Student: A phenylalanine sits in a loop of our target, a DUF7344 domain-containing protein from Haladaptatus, near helices rich in leucines and acidic residues. What does this site ask of a nanobody?

Target: MDHGLPLSRSFDVLSHYRRRLVLYHLLETFDGAVHHDALAEIIVNETDGMEVTAETHDRAMTSLRHVHFPKLADAGLIESGREENTVRLRTLPTMVERLLDLSSDYEMGTPSRR

Starting binder: QLQLVESGGGLVQPGGSLRLSCEASGFTFIINAMAWYRQAPGKQRELVAFIVFGGETKYADSVKGRFTISRDNAKNTVYLQMNSLRPEDTAIYYCAKLPLSGGSPEASYWGKGTPVTVSS

The two are predicted to dock like this:
């Protein structure tokens, strides 16, 4: 709460795996910007063995555009260009940084964690 | 308290190798981009290599193919493997923490540095 985004909002925005995946992928780039299509492919690939087809890509894109990008943008975590089809990472609030550090360690870290 | 502690520097002959280490504490290590910079006597500090969350890397042209940056998130440690060292690699090497936002970041915090001398 004391550094921008309130705790409850931070938990809410980060509660969905697909929103965390978007943020992880943006953090993996050098300029913090990614095309929507690349994010849709990541979402399809990471949601339990789904094959990338036109149908699965379109479903992922629809959920990103209508649910996840708006939630991320409303929380101030991303900037989504309407005409460019590009998502850009904004400066993350400290609470979001700490939560992503923890969640990435748990869900994207070493396979030896049991 | 944020700390970056470099080690592994020393005197080495041309063609030799060194491995630098940087232990980090006091910040969210895993998601932060980390870098190595160097400063030769009488020169400005320059970026050598950096590594982002997820492991992607970039290198200065002068060291590409010879130096490798890596990270061990379990140990909060960044490494710089320096092979085929040349006299022009002589410098103080600094570990640095970069801001989380993308683009062309400037380092937000520096270690004290570890000296490397490459001399015949």
């Amino acid at each position: 709460m004391d550094h921008g985004l309130p705790l409850s909002r931070s938990f809410d925005v980060l509660s969905h795996y697909r929103r965390r995946l978007v943020l992880y992928h943006l953090l993996e780039t050098f300029d913090g910007a990614v095309h929507h299509d690349a994010l849709a492919e990541i979402i399809v690939n990471e949601t339990d063995g789904m094959e990338v087809t036109a149908e699965t890509h379109d479903r992922a894109m629809t959920s990103l555009r209508h649910v996840h990008f708006p939630k991320l943008a409303d929380a101030g975590l991303i900037e989504s260009g309407r005409e460019e089809n590009t998502v850009r990472l904004r400066t993350l609030p400290t609470m979001v940084e700490r939560l992503l550090d923890l969640s990435s360690d748990y869900e994207m870290g070493t396979p030896s964690r049991r | 308290q944020l700390q970056l502690v470099e080690s592994g520097g020393g005197l080495v002959q041309p063609g030799g190798s060194l491995r630098l280490s940087c232990e980090a504490s006091g910040f969210t290590f895993i998601i932060n981009a980390m870098a190595w910079y160097r400063q030769a006597p009488g020169k400005q500090r320059e970026l050598v290599a950096f590594i982002v969350f997820g492991g992607e890397t970039k290198y200065a042209d002068s060291v590409k193919g010879r130096f490798t940056i890596s990270r061990d998130n379990a140990k909060n440690t960044v490494y710089l493997q320096m092979n085929s060292l040349r006299p022009e690699d002589t410098a103080i090497y600094y570990c640095a923490k970069l801001p989380l936002s993308g683009g062309s970041p400037e380092a937000s915090y520096w270690g004290k540095g570890t000296p490397v001398t490459v001399s015949s």

Tutor: We can compare variants, remembering that every structure and change in binding comes from a model's assessment of the interface, with nothing measured.

Student: The first round is p.Gly54Asn. This CDR2 glycine just grazes target Glu28.

Tutor: It underperforms in silico, with no reliable pose. There may be little room here, or the loop may need glycine's flexibility.

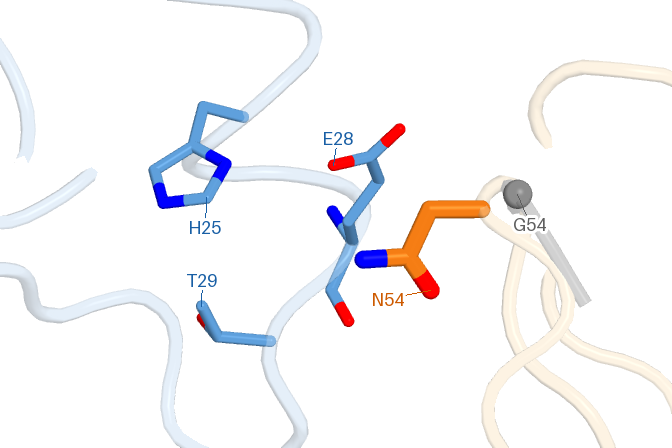
p.Gly54Asn on the earlier pose near target Glu28, with old side chains gray, new ones orange and target residues blue. Throughout, dashed lines are the polar contacts of just the one model drawn; the text goes by what most predictions agree on, which may be fewer bonds.

Student: What about p.Ile31Lys + p.Thr57Trp? Binder Ile31 lies against target Leu27, Glu97, Leu100 and Asp101, while binder Thr57 brushes target Phe30.

Tutor: Predicted affinity falls, and the binder's placement is uncertain. Lysine may suit those leucines poorly, though the tryptophan could also contribute.

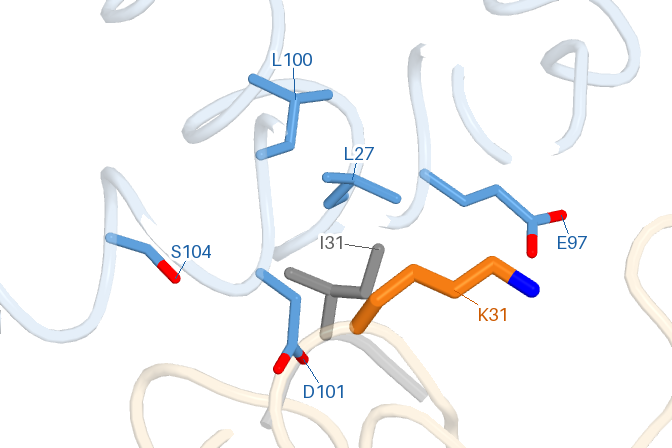
p.Ile31Lys on the earlier pose, near target Leu27, Glu97 and Leu100.

Student: And p.Phe50Val + p.Phe53His? Binder Phe50 meets target Phe30, and binder Phe53 nestles among target Tyr24, Leu27, Glu28 and Ser104.

Tutor: The pair is predicted to weaken binding, and no dependable pose emerges. Both edits give up hydrophobic surface, so either could be responsible.

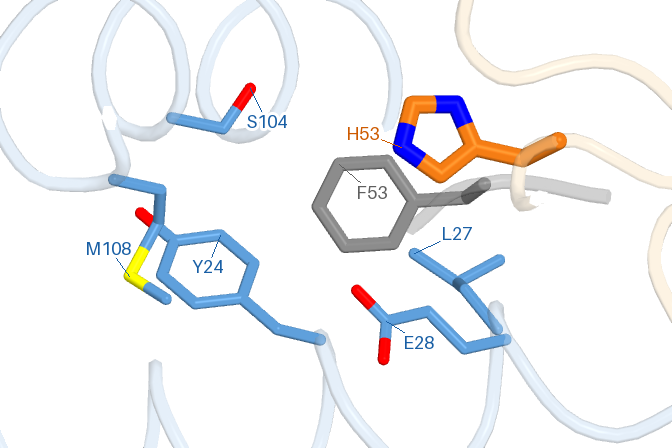
p.Phe53His beside target Tyr24, Leu27 and Glu28.

Student: Next is p.Gly103Trp, at a CDR3 glycine that skims target Asp31.

Tutor: Predicted affinity drops, with no clear docking position. A bulky ring may crowd the target's loop or distort CDR3.

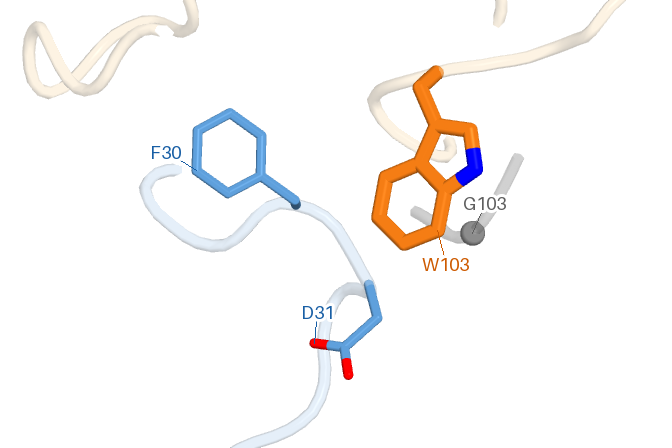
p.Gly103Trp on the earlier pose, near target Phe30 and Asp31.

Student: How does p.Ile30Arg fare? This CDR1 isoleucine rests against target Asp105, and its backbone hydrogen-bonds to target Asp101.

Tutor: It greatly outperforms the start in silico and becomes the working design. Arginine forms a salt bridge with target Asp101, hydrogen-bonds to that residue's backbone and to target Ser104, and still touches Asp105. Other contacts rearrange, with binder Phe53 reaching target Met108. The likely gain is a long, positive side chain complementing an acidic helix face.

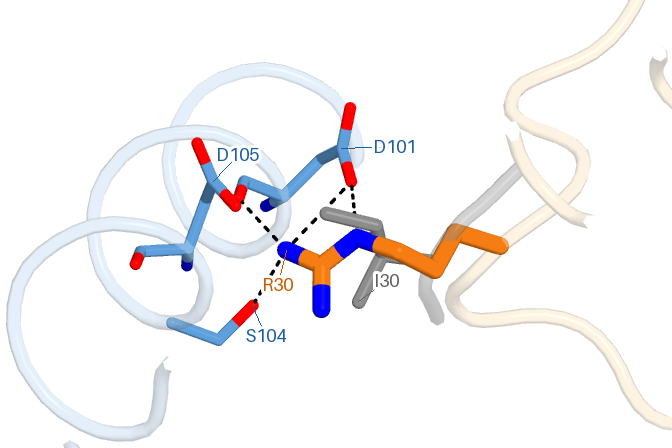
p.Ile30Arg with target Asp101, Ser104 and Asp105.

Student: Then comes p.Leu100Ile. This CDR3 leucine now touches target Leu89 and Leu92.

Tutor: Predicted affinity is about level, so leucine stays. Isoleucine meets target Leu27 and Leu89, apparently trading one hydrophobic contact for a comparable one.

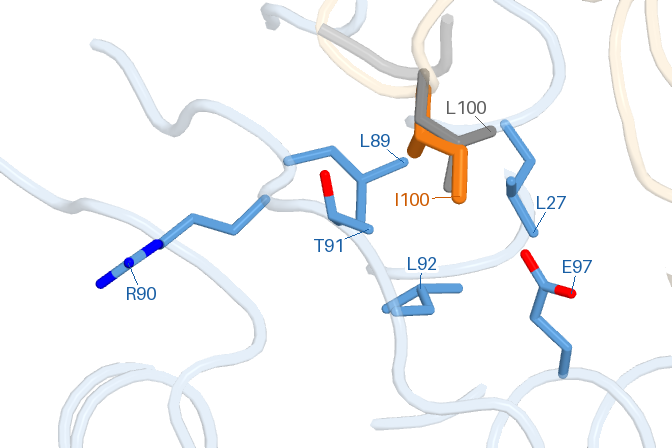
p.Leu100Ile among target Leu27, Leu89 and Leu92.

Student: What of p.Phe53Gly + p.Lys58Asn? Binder Phe53 spans the target's helices, from Tyr24 across to Met108, and binder Lys58 lies against target Phe30.

Tutor: Predicted affinity falls sharply, leaving no trustworthy pose. Removing the ring probably empties a hydrophobic niche, but the shorter asparagine may cost something too.

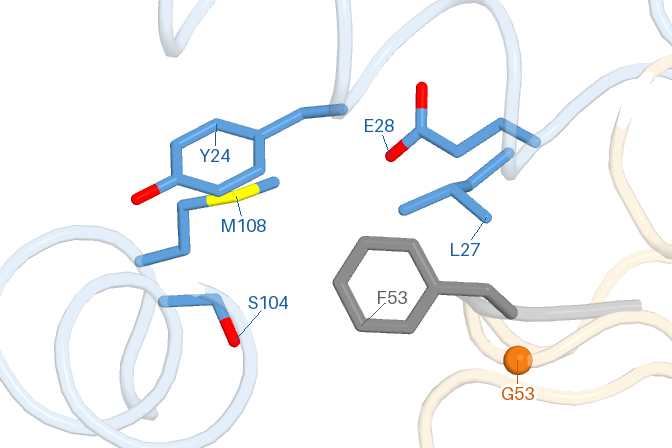
p.Phe53Gly on the earlier pose, near target Tyr24, Leu27 and Met108.

Student: And p.Val52Ala? This CDR2 valine touches target Glu28 and Phe30.

Tutor: It underperforms in silico. Alanine keeps only the Glu28 contact, and the binder shifts: its Leu47 and Leu98 meet target Phe30, while its Lys58 lets go. Valine's branches seem to help seat that ring.

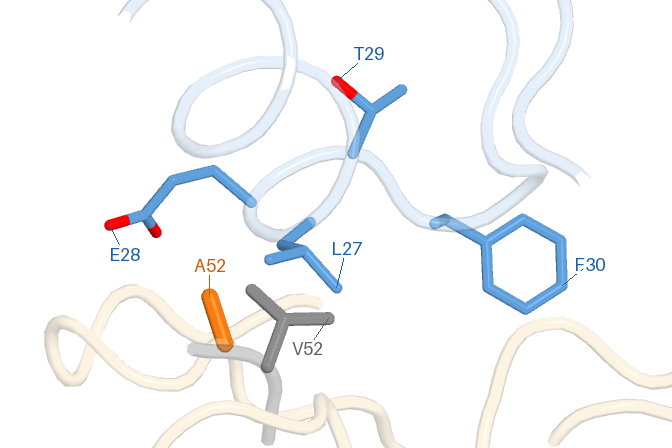
p.Val52Ala beside target Glu28 and Phe30.

Student: How about p.Ile31Tyr + p.Thr57Met? Binder Ile31 currently contacts target Leu27, Glu97 and Asp101, and binder Thr57 hardly reaches target Phe30.

Tutor: They are predicted to weaken binding severely, and the pose is unresolved. Binder position 31 may need a compact hydrophobic residue, but both of its replacements come with an edit at 57, so the cause remains open.

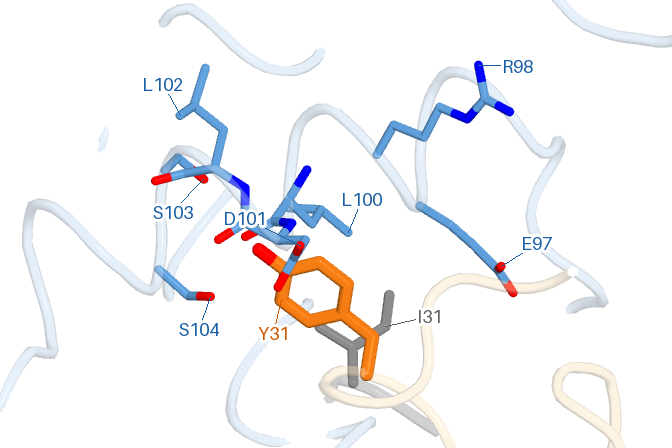
p.Ile31Tyr on the earlier pose, near target Glu97, Leu100 and Asp101.

Student: Now p.Thr28Ser + p.Pro99Asp. Binder Thr28 touches target Glu97 and Asp101, while Pro99 in CDR3 has no consistent partner.

Tutor: Predicted affinity rises, and both edits enter the working design. Binder Ser28 keeps only the Glu97 contact, and binder Arg30 loses its bond to the target backbone. However, binder Asp99 and Ser101 now hydrogen-bond to target Thr91, and that serine also meets target Arg90. This polar foothold may outweigh the losses, though the edits' effects aren't separated.

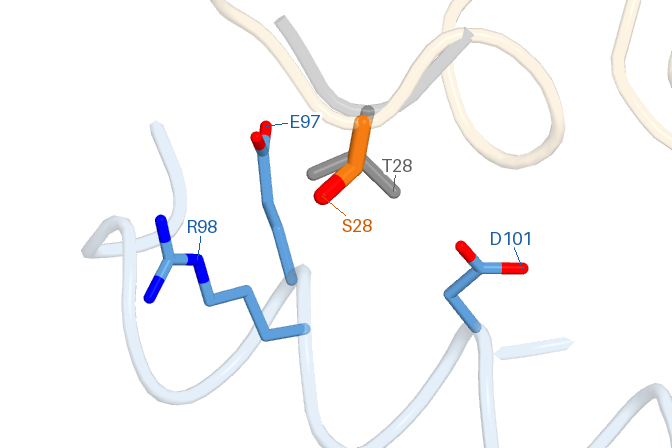
p.Thr28Ser with target Glu97, Arg98 and Asp101.

Student: What happens with p.Phe53Ala + p.Ser108Asp? Binder Phe53 occupies its niche by target Tyr24 and Leu27, and binder Ser108 makes no lasting contact.

Tutor: This variant underperforms badly in silico and cannot be placed reliably. A methyl group probably cannot replace the ring, although the added negative charge might also hurt.

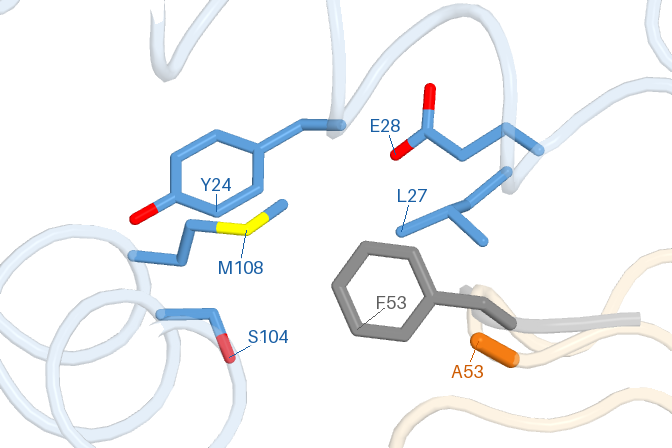
p.Phe53Ala on the earlier pose, near target Tyr24, Leu27 and Met108.

Student: And p.Ser104Ala, where the binder's serine only brushes target Asp31?

Tutor: Predicted binding is essentially unchanged, and serine stays. Alanine makes the same glancing contact, suggesting the hydroxyl contributes little.

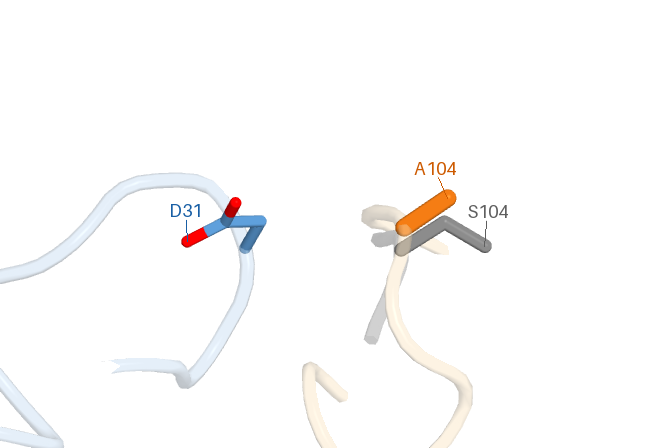
p.Ser104Ala beside target Asp31.

Student: The next round is p.Ser28Thr + p.Lys58Asn. Binder Ser28 touches target Glu97, and binder Lys58 flanks target Phe30.

Tutor: Predicted affinity falls steeply. The contacts don't explain it: threonine adds target Asp101, binder Arg30 regains its bond to the target backbone, and asparagine still touches Phe30. Perhaps a short, polar amide covers that ring poorly.

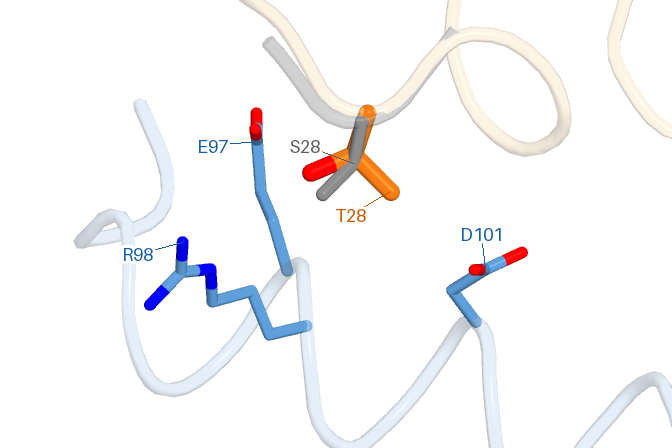
p.Ser28Thr near target Glu97, Arg98 and Asp101.

Student: What about p.Ser28Thr + p.Phe53Gly? The serine contacts target Glu97, and the phenylalanine sits against target Tyr24, Leu27 and their neighbors.

Tutor: The pair is predicted to weaken binding greatly, with no credible pose. Earlier working designs accommodate threonine, so the missing ring is the likelier cause.

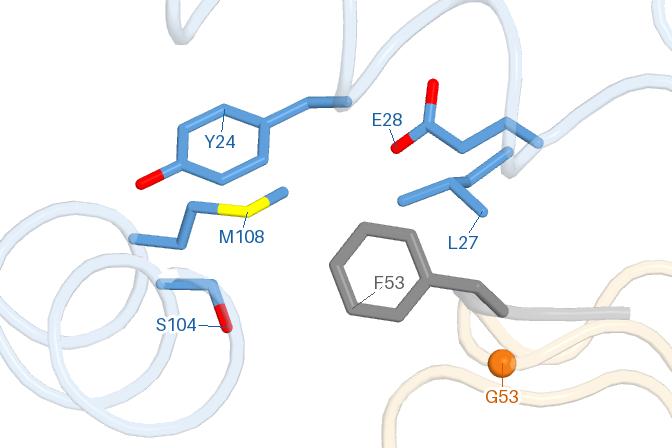
p.Phe53Gly on the earlier pose, near target Tyr24, Leu27 and Glu28.

Student: And p.Ser28Thr + p.Glu56Lys? Binder Ser28 again starts against target Glu97, and Glu56 in CDR2 borders target Phe30.

Tutor: This pair outperforms the working design in silico, and both edits are kept. Threonine adds target Asp101, binder Arg30 recovers its bond to the target backbone, and lysine maintains the Phe30 contact. Reversing the charge plausibly suits a region containing target Glu28 and Asp31, but no new salt bridge appears, and neither edit is tested alone.

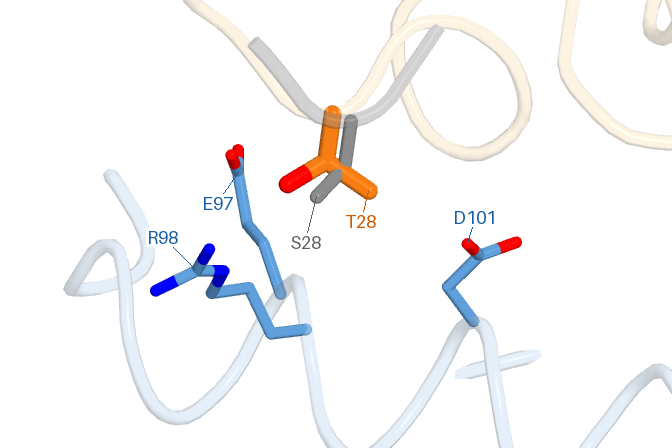
p.Ser28Thr alongside target Glu97, Arg98 and Asp101.

Student: How does p.Lys58Leu do? That lysine also leans on target Phe30.

Tutor: Predicted affinity holds about steady, so lysine remains. Leucine touches the same ring, suggesting that hydrocarbon surface matters more here than charge. That would also fit the poor showing of the variants with asparagine here.

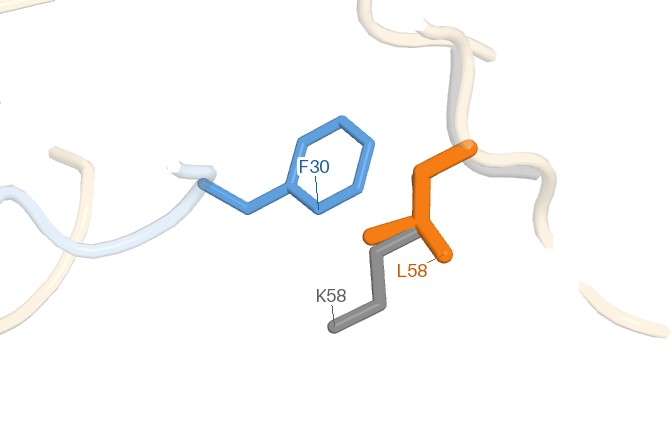
p.Lys58Leu against target Phe30.

Student: What does p.Phe53Gly + p.Lys58Asn do in this working design? The phenylalanine still bridges the target's helices, and the lysine still meets target Phe30.

Tutor: It again underperforms heavily in silico, without a settled pose. The gains elsewhere apparently cannot compensate for losing these two side chains.

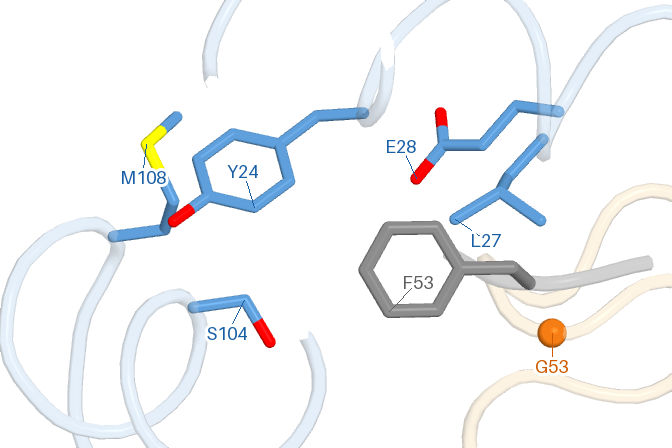
p.Phe53Gly with target Tyr24, Leu27 and Met108.

Student: Which design comes out best overall?

Tutor: The one carrying p.Ile30Arg + p.Glu56Lys + p.Pro99Asp, with binder position 28 back at threonine. It far outperforms the start in silico, and its interface is predicted with confidence.

Its sequence: QLQLVESGGGLVQPGGSLRLSCEASGFTFRINAMAWYRQAPGKQRELVAFIVFGGKTKYADSVKGRFTISRDNAKNTVYLQMNSLRPEDTAIYYCAKLDLSGGSPEASYWGKGTPVTVSS

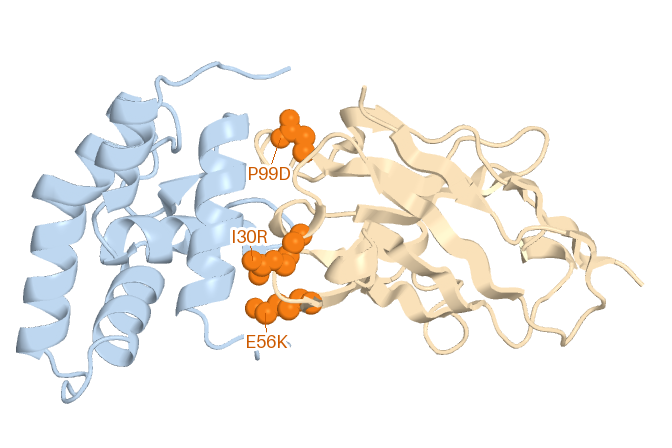
The final complex, with the target pale blue, the binder pale orange and side chains that differ from the start as orange spheres.

Student: So what does this target want from a binder?

Tutor: The predictions favor a hydrophobic center with polar contacts around it. In CDR2, they favor Phe53 against the target's helices, and Phe50, Val52 and the carbon chains of residues 56 and 58 around target Phe30. Lysine or leucine serves at 58.

In CDR1, the clearest gain is Arg30, paired with target Asp101. Binder Ile31 covers target Leu27 and Leu100, while binder Asn32 hydrogen-bonds to target Glu97. Binder Lys56, and Asp99 reaching target Thr91, also look favorable, though each arrives in a paired edit.

The predictions disfavor shrinking binder Val52, or replacing its Gly54 with asparagine or Gly103 with tryptophan. On the evidence of paired edits, they also warn against lysine or tyrosine at binder position 31, asparagine at 58 and, most consistently, giving up the phenylalanine at 53.